The starting design was a 72-residue minibinder with a short strand and three helices, set against a bacterial peptidyl-prolyl cis-trans isomerase. Every structure and binding effect described here was computed, not measured.

Target sequence: MSVATKGSTVKVHYTGKLKDGTVFDSSENREPLQFTVGDGNMIKGFDTAVSGMEVGQDKSITIPCAEAYGDKRDDMMIDVPVEQVPADIKPEVGMDLSIQNQQGQPVPVKVVHVDEQKITLDANHPLAGEDLVFDIKLVEVG

Starting binder: QNYRIEPVKPSDLSADELEKLGEKRFKEAQGDPKKARMLFMFLLYVRRMIRLGFDFLSDYLLEPYREAVFNQ

In silico complex, binder last:
Amino acid sequence: MSVATKGSTVKVHYTGKLKDGTVFDSSENREPLQFTVGDGNMIKGFDTAVSGMEVGQDKSITIPCAEAYGDKRDDMMIDVPVEQVPADIKPEVGMDLSIQNQQGQPVPVKVVHVDEQKITLDANHPLAGEDLVFDIKLVEVG
Amino acid sequence: QNYRIEPVKPSDLSADELEKLGEKRFKEAQGDPKKARMLFMFLLYVRRMIRLGFDFLSDYLLEPYREAVFNQ
């Protein structure tokens, strides 16, 4: 009986999902993810979930967005009058654009609202505010 | 209030190339937990974009990962 403990080198398969069930990543068609339990190489919760698992066991964990890509911030929403949108850009909800700050650094944004007066741009990371769900299967210890 | 709006600049490497490089760097980062965790988060992001059908990523979203992926 092979049980994962702190310090064990393990191989796991995982499926990463958003809170709505949408799969964003899976190791199913790749080599299993290899790491050492308890050494801090993984997202918080992977070590805890794998510790004590037997080979062949499954577990599901949820990583809160604060521990993943961060919370969504309202102060990263930017309203731009339609007059300031370049004529060669036809903004649509879901469109990815770039804006430059005063220092000339580009900031990626997504259009989240369009009306006759303005567009609203979301400067948050694309995965901000997303809790991540991982289904984990322990496939090997040692 | 005076933002300069432009199309997103694509990454120099394809999403597939970024994934392969990230995997290499993640294996190399064993023993450096902060760097390894950052690279795993990078890989999750890249893989989602590949699944969504992107051939290239937004170059600007790579900035937090540039040192870990490209330098050293």

The binder's strand paired with the target's Ser98 and Gln100, while its Ile5 lay against a nonpolar patch nearby. Its second helix set Phe40, Met41 and Leu44 into an aromatic-rich pocket lined by the target's Tyr14, Phe24, Phe46, Tyr69 and Phe134. The third helix rested near the target's Pro108.

Arg48Phe, in the second helix, was predicted to improve binding. The arginine had leaned on the target's Phe24 and Leu127. Phenylalanine kept both contacts and added a backbone hydrogen bond to Phe24. An uncharged ring probably suited these greasy neighbours better, and this variant became the template for further swaps.

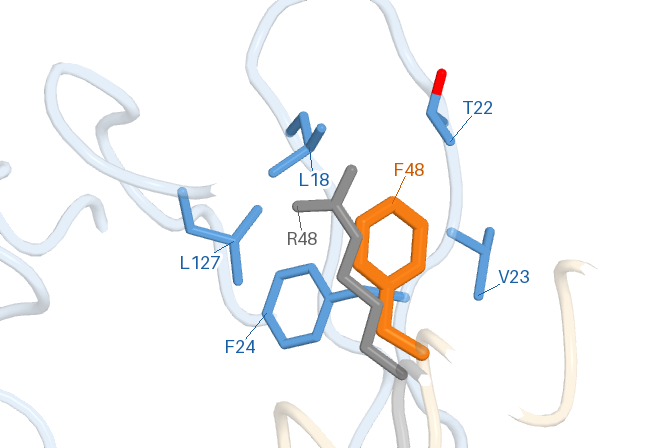
Arg48Phe beside the target's Phe24 and Leu127, with the old side chain in gray, the new one in orange and target residues in blue. These views use one predicted model apiece and draw its polar contacts as dashes; the text goes by what most predictions agree on, which may be fewer bonds.

Asp32Tyr + Tyr45Trp was predicted to impair binding severely. Asp32, in a binder loop, had only grazed the target's Asn41, whereas Tyr45 had rested on its His125, Pro126 and Leu127. The variant had no reliable placement. Tryptophan may have been too bulky, but the two swaps could not be separated.

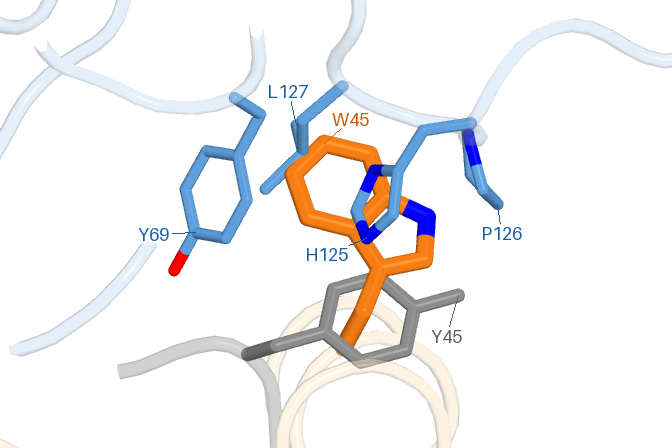
Tyr45Trp laid onto the earlier pose, near the target's Tyr69, His125, Pro126 and Leu127.

Glu19Gln, in the first helix, greatly impaired predicted binding. The glutamate had made no steady contact, and glutamine merely brushed the target's Arg30. Yet the binder shifted and lost contacts with the target's Gly40 and Asn41. The local contacts did not explain so large an effect.

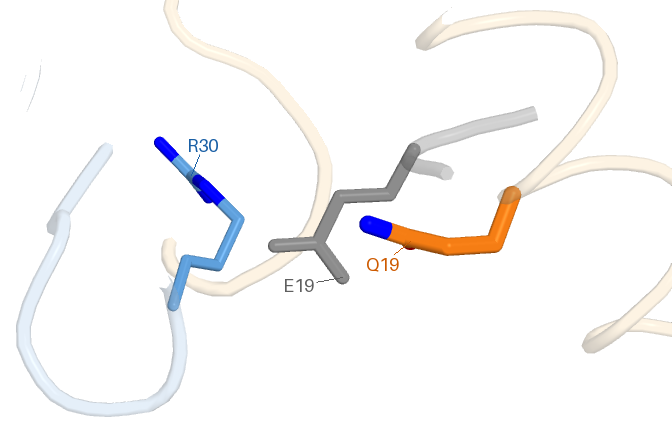
Glu19Gln with the target's Arg30.

Arg47Leu was also predicted to impair binding sharply. This second-helix arginine had formed a hydrogen bond to the target's Tyr14 and a salt bridge to its Asp25, despite the like charge of Arg30 nearby. Leucine can make neither, which may be why no dependable pose emerged.

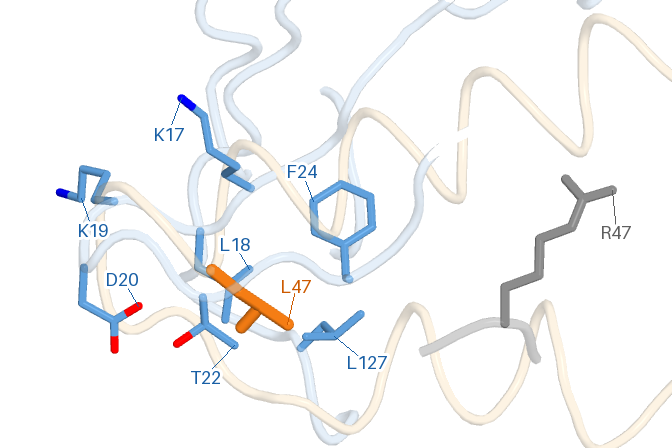
Arg47Leu laid onto the earlier pose, with target residues including Leu18, Thr22 and Phe24.

Pro7Ile, just past the binder's strand, impaired predicted binding. Both residues touched the target's Ile89, although the binder's Leu44 lost contact with the target's Tyr14. Proline's rigid ring may have helped to shape this loop.

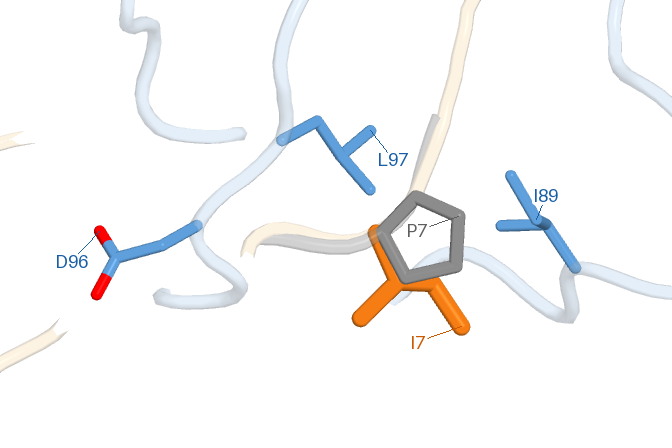
Pro7Ile near the target's Ile89, Asp96 and Leu97.

With Arg37Lys + Tyr45Leu, both in the second helix, predicted binding improved. Lysine stayed against the target's Met42 but gave up arginine's contact with Asn41 and its hydrogen bond to the Gly40 backbone. Leucine sat against the target's Tyr69 and His125, where tyrosine had covered His125 through Leu127. A compact nonpolar side chain may have fitted better there, though neither swap was tested alone. Both entered the template.

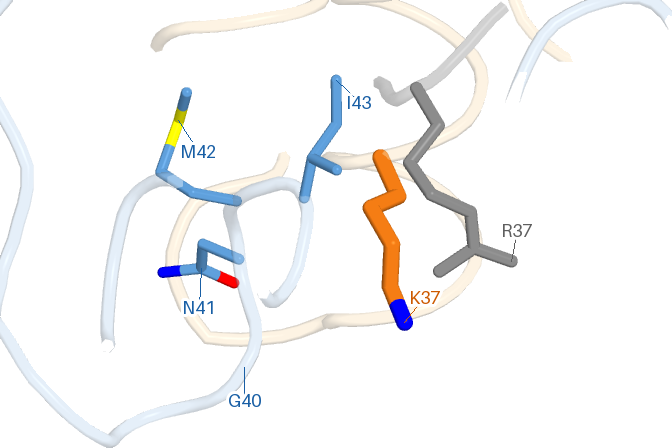
Arg37Lys beside the target's Gly40, Asn41 and Met42.

Pro7Leu + Lys37Phe was predicted to impair binding heavily. Leucine pressed more closely on the target's Ile89 than proline had, and phenylalanine reached its Ile43 as well as Met42. Meanwhile, the binder lost hydrogen bonds to the target's Gln84 and Asn41. The added nonpolar contact apparently did not make up for changes elsewhere.

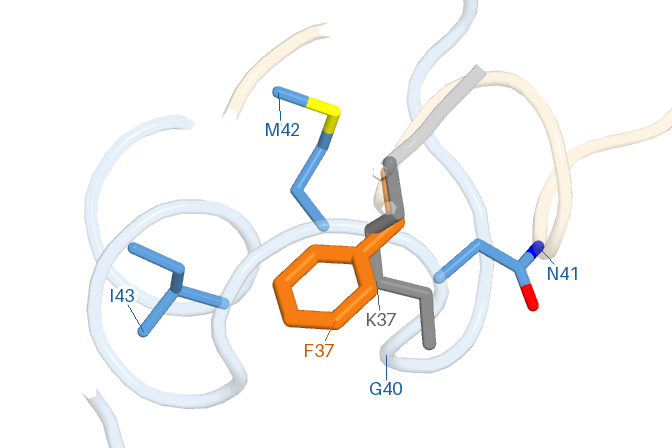
Lys37Phe beside the target's Met42 and Ile43.

Phe26Leu + Arg51Tyr improved predicted binding. In the first helix, leucine only skimmed the target's Leu33, where phenylalanine had met both Leu33 and Met42. In the second, tyrosine lay on the target's Thr22 and Phe24, in place of arginine's contacts with Val23 and Phe24. The binder's Glu23 also gained a salt bridge to the target's Arg30, while hydrogen bonds to its Gln100 and Asn41 disappeared. A ring beside Phe24 plausibly helped, but the gain belonged to the pair, and both swaps were carried forward.

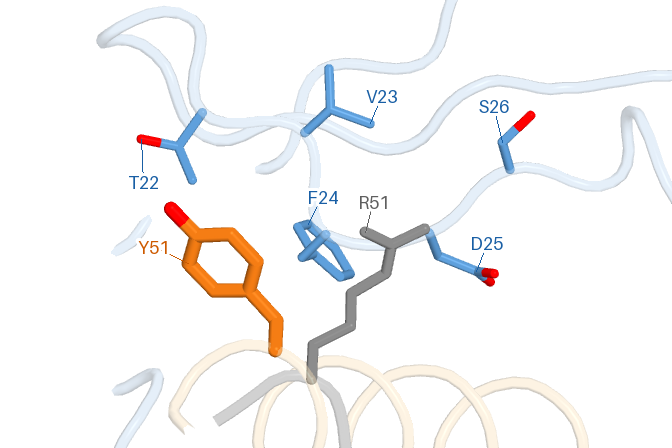
Arg51Tyr near the target's Thr22, Val23 and Phe24.

For Lys37Arg + Tyr65Phe, the prediction was greatly impaired binding. Arginine regained contact with the target's Asn41, and binder position 65, in the third helix, grazed the target's Tyr69 with either ring. Farther off, the binder's N-terminus lost its backbone hydrogen bonds to the target's Gln84. Neither local change clearly accounted for the drop.

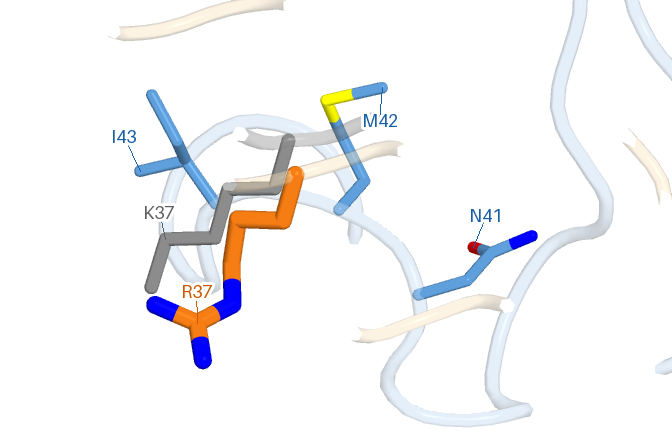
Lys37Arg with the target's Asn41, Met42 and Ile43.

Pro7Val + Met49Phe was predicted to impair binding. Valine settled against the target's Ile89, and phenylalanine took over methionine's contact with its Pro126, which the binder's Phe48 no longer reached. All three replacements of Pro7 had now come in poorer variants, consistent with a role for proline, although only isoleucine was tried alone.

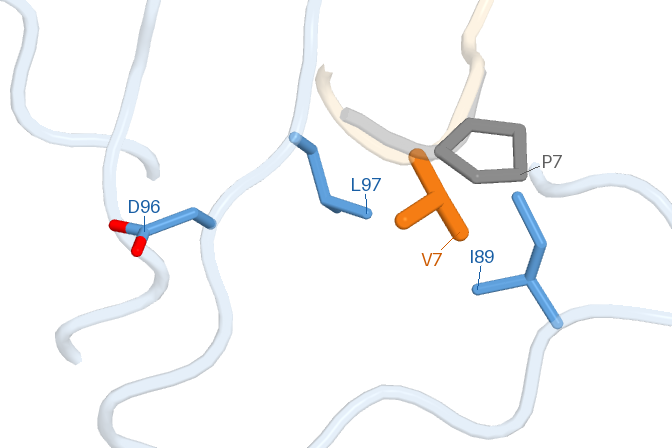
Pro7Val near the target's Ile89, Asp96 and Leu97.

Arg47Lys + Phe48Tyr impaired predicted binding by a wide margin. Lysine preserved the salt bridge to the target's Asp25 but lost the hydrogen bond to Tyr14. Tyrosine kept phenylalanine's contacts with the target's Leu18, Phe24 and Leu127, but not Pro126. The missing bond, a hydroxyl among nonpolar neighbours, or both could have been responsible.

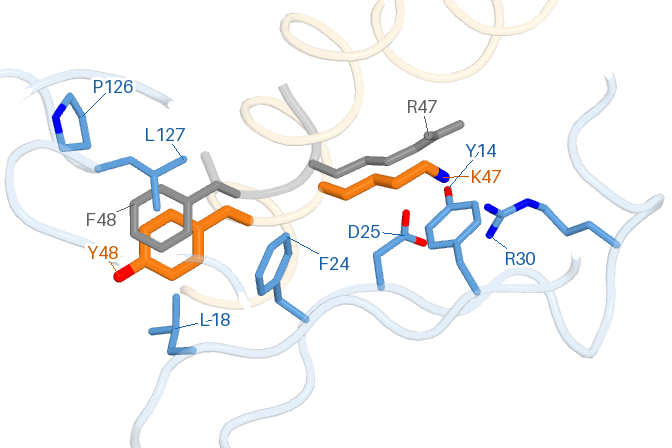
Arg47Lys + Phe48Tyr among the target's Tyr14, Leu18, Phe24, Asp25 and Leu127.

Phe48His + Leu61Thr was predicted to impair binding substantially. Histidine, like tyrosine, lost touch with the target's Pro126. In the third helix, Leu61 had covered the target's Pro108, His125 and Pro126, whereas threonine scarcely reached the prolines. Both swaps put smaller, more polar groups on largely nonpolar surface, a likely source of the loss.

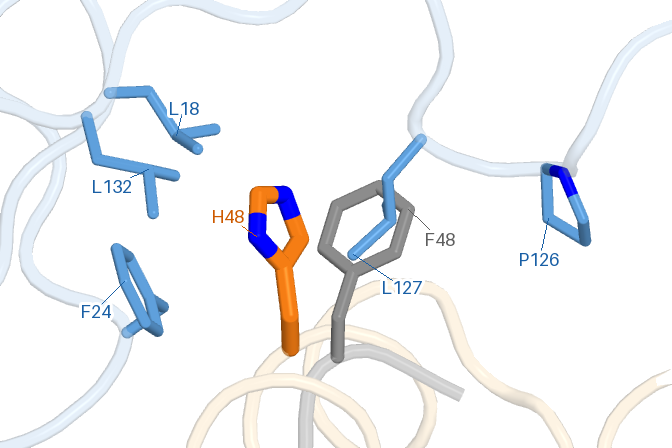
Phe48His near the target's Leu18, Phe24, Pro126 and Leu127.

Leu45Lys badly impaired predicted binding. Leucine had nestled against the target's Tyr69 and His125, and with lysine the binder could not be placed with confidence. Burying a charge between those rings was probably too costly.

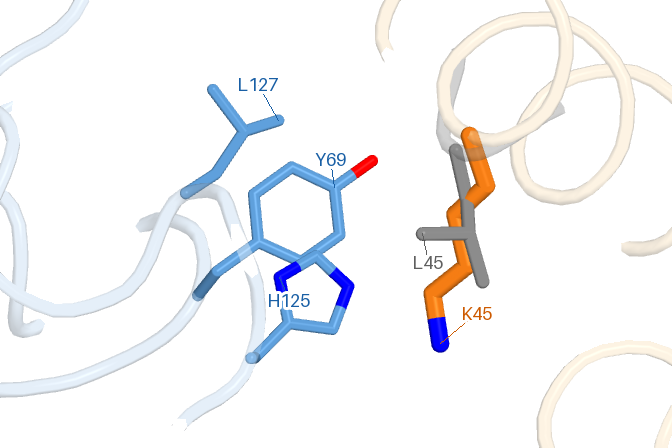
Leu45Lys near the target's Tyr69, His125 and Leu127.

Ile5Thr + Tyr65His was likewise predicted to impair binding severely, leaving no trustworthy pose. Ile5 had tied the binder's strand to the target's Val80, Val85, Pro86 and Leu97, while Tyr65 had hardly met its Tyr69. That made the smaller, polar threonine the likelier cause, though it was not tested separately.

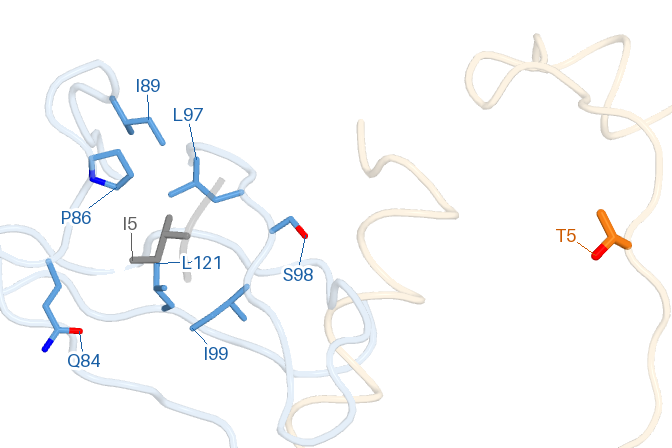
Ile5Thr laid onto the earlier pose, near the target's Pro86, Ile89 and Leu97.

Tyr3Asn left predicted binding essentially unchanged. Near the binder's N-terminus, tyrosine had lain on the target's Ile78, Val80 and Ile99 and made a backbone hydrogen bond to Gln84. Asparagine held no steady contact, suggesting that these interactions were dispensable. The template kept its tyrosine.

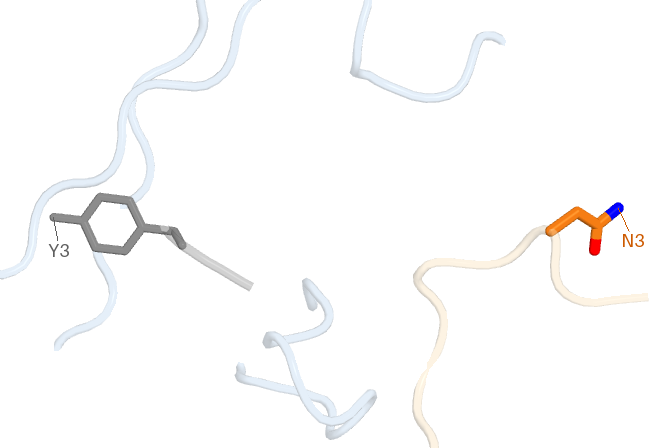
Tyr3Asn, with the old binder laid onto the new pose and no target residue close enough to draw.

Glu6Lys + Leu44Met strongly impaired predicted binding. Lysine retained the strand's backbone hydrogen bond to the target's Ser98 but no longer packed against that residue. Methionine kept leucine's contacts with the target's Phe24 and Phe134 but lost Asp25, and the binder's Leu45 and Tyr51 each lost an aromatic partner. The charge reversal or a looser pocket fit might have been the cause.

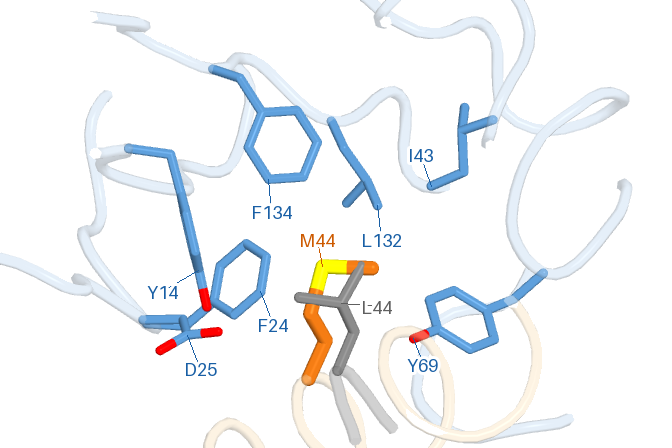
Leu44Met among the target's Phe24, Asp25 and Phe134.

Lys27Leu + Leu45Phe was predicted to impair binding greatly. Lys27, in the first helix, had just brushed the target's Glu31, and leucine made no steady contact. Phenylalanine kept Leu45's partners and added the target's Leu127 and a backbone hydrogen bond to Tyr69, but the binder's Leu44 and Phe48 each lost a contact. The ring may have crowded its neighbours, although the loss of Lys27 could also have mattered.

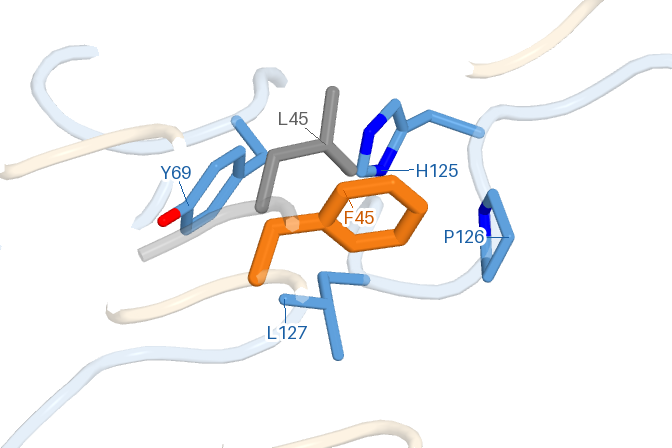
Leu45Phe near the target's Tyr69, His125 and Leu127.

The best design overall carried Phe26Leu + Arg37Lys + Tyr45Leu + Arg48Phe + Arg51Tyr. It was predicted to bind far better than the starting design, with a confidently modelled interface.

Final binder: QNYRIEPVKPSDLSADELEKLGEKRLKEAQGDPKKAKMLFMFLLLVRFMIYLGFDFLSDYLLEPYREAVFNQ

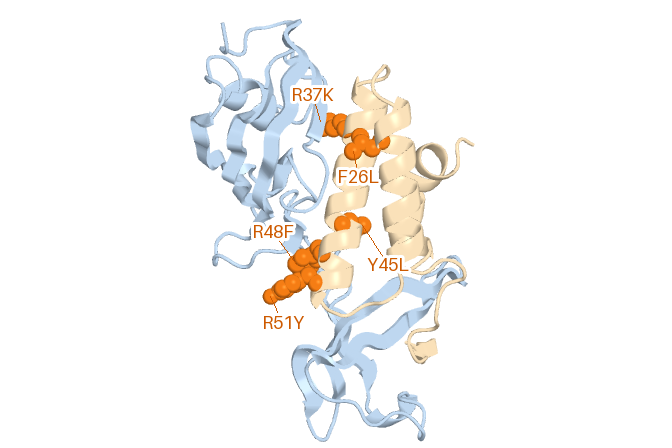
The final complex, with the target in pale blue, the binder in pale orange and the changed side chains as orange spheres.

Against this target, the predictions favored a largely nonpolar second helix. Binder Phe40, Met41 and Leu44 filled the aromatic pocket, though the first two were never varied. Position 48 did best with phenylalanine against the target's Phe24 and Leu127, and position 47 with arginine, which reached both Tyr14 and Asp25. Evidence from paired swaps also supported leucine at binder position 45, tyrosine at 51, lysine at 37 and leucine at 26. On the flanks, the predictions favored strand pairing with the target's Ser98 and Gln100, nonpolar Ile5 and Leu61, and a retained Pro7, while Tyr3 appeared optional. They argued against a positive charge at position 45, against replacing Arg47 or Glu19 and, less certainly, against polar groups at positions 5, 48 and 61 or large rings at 45.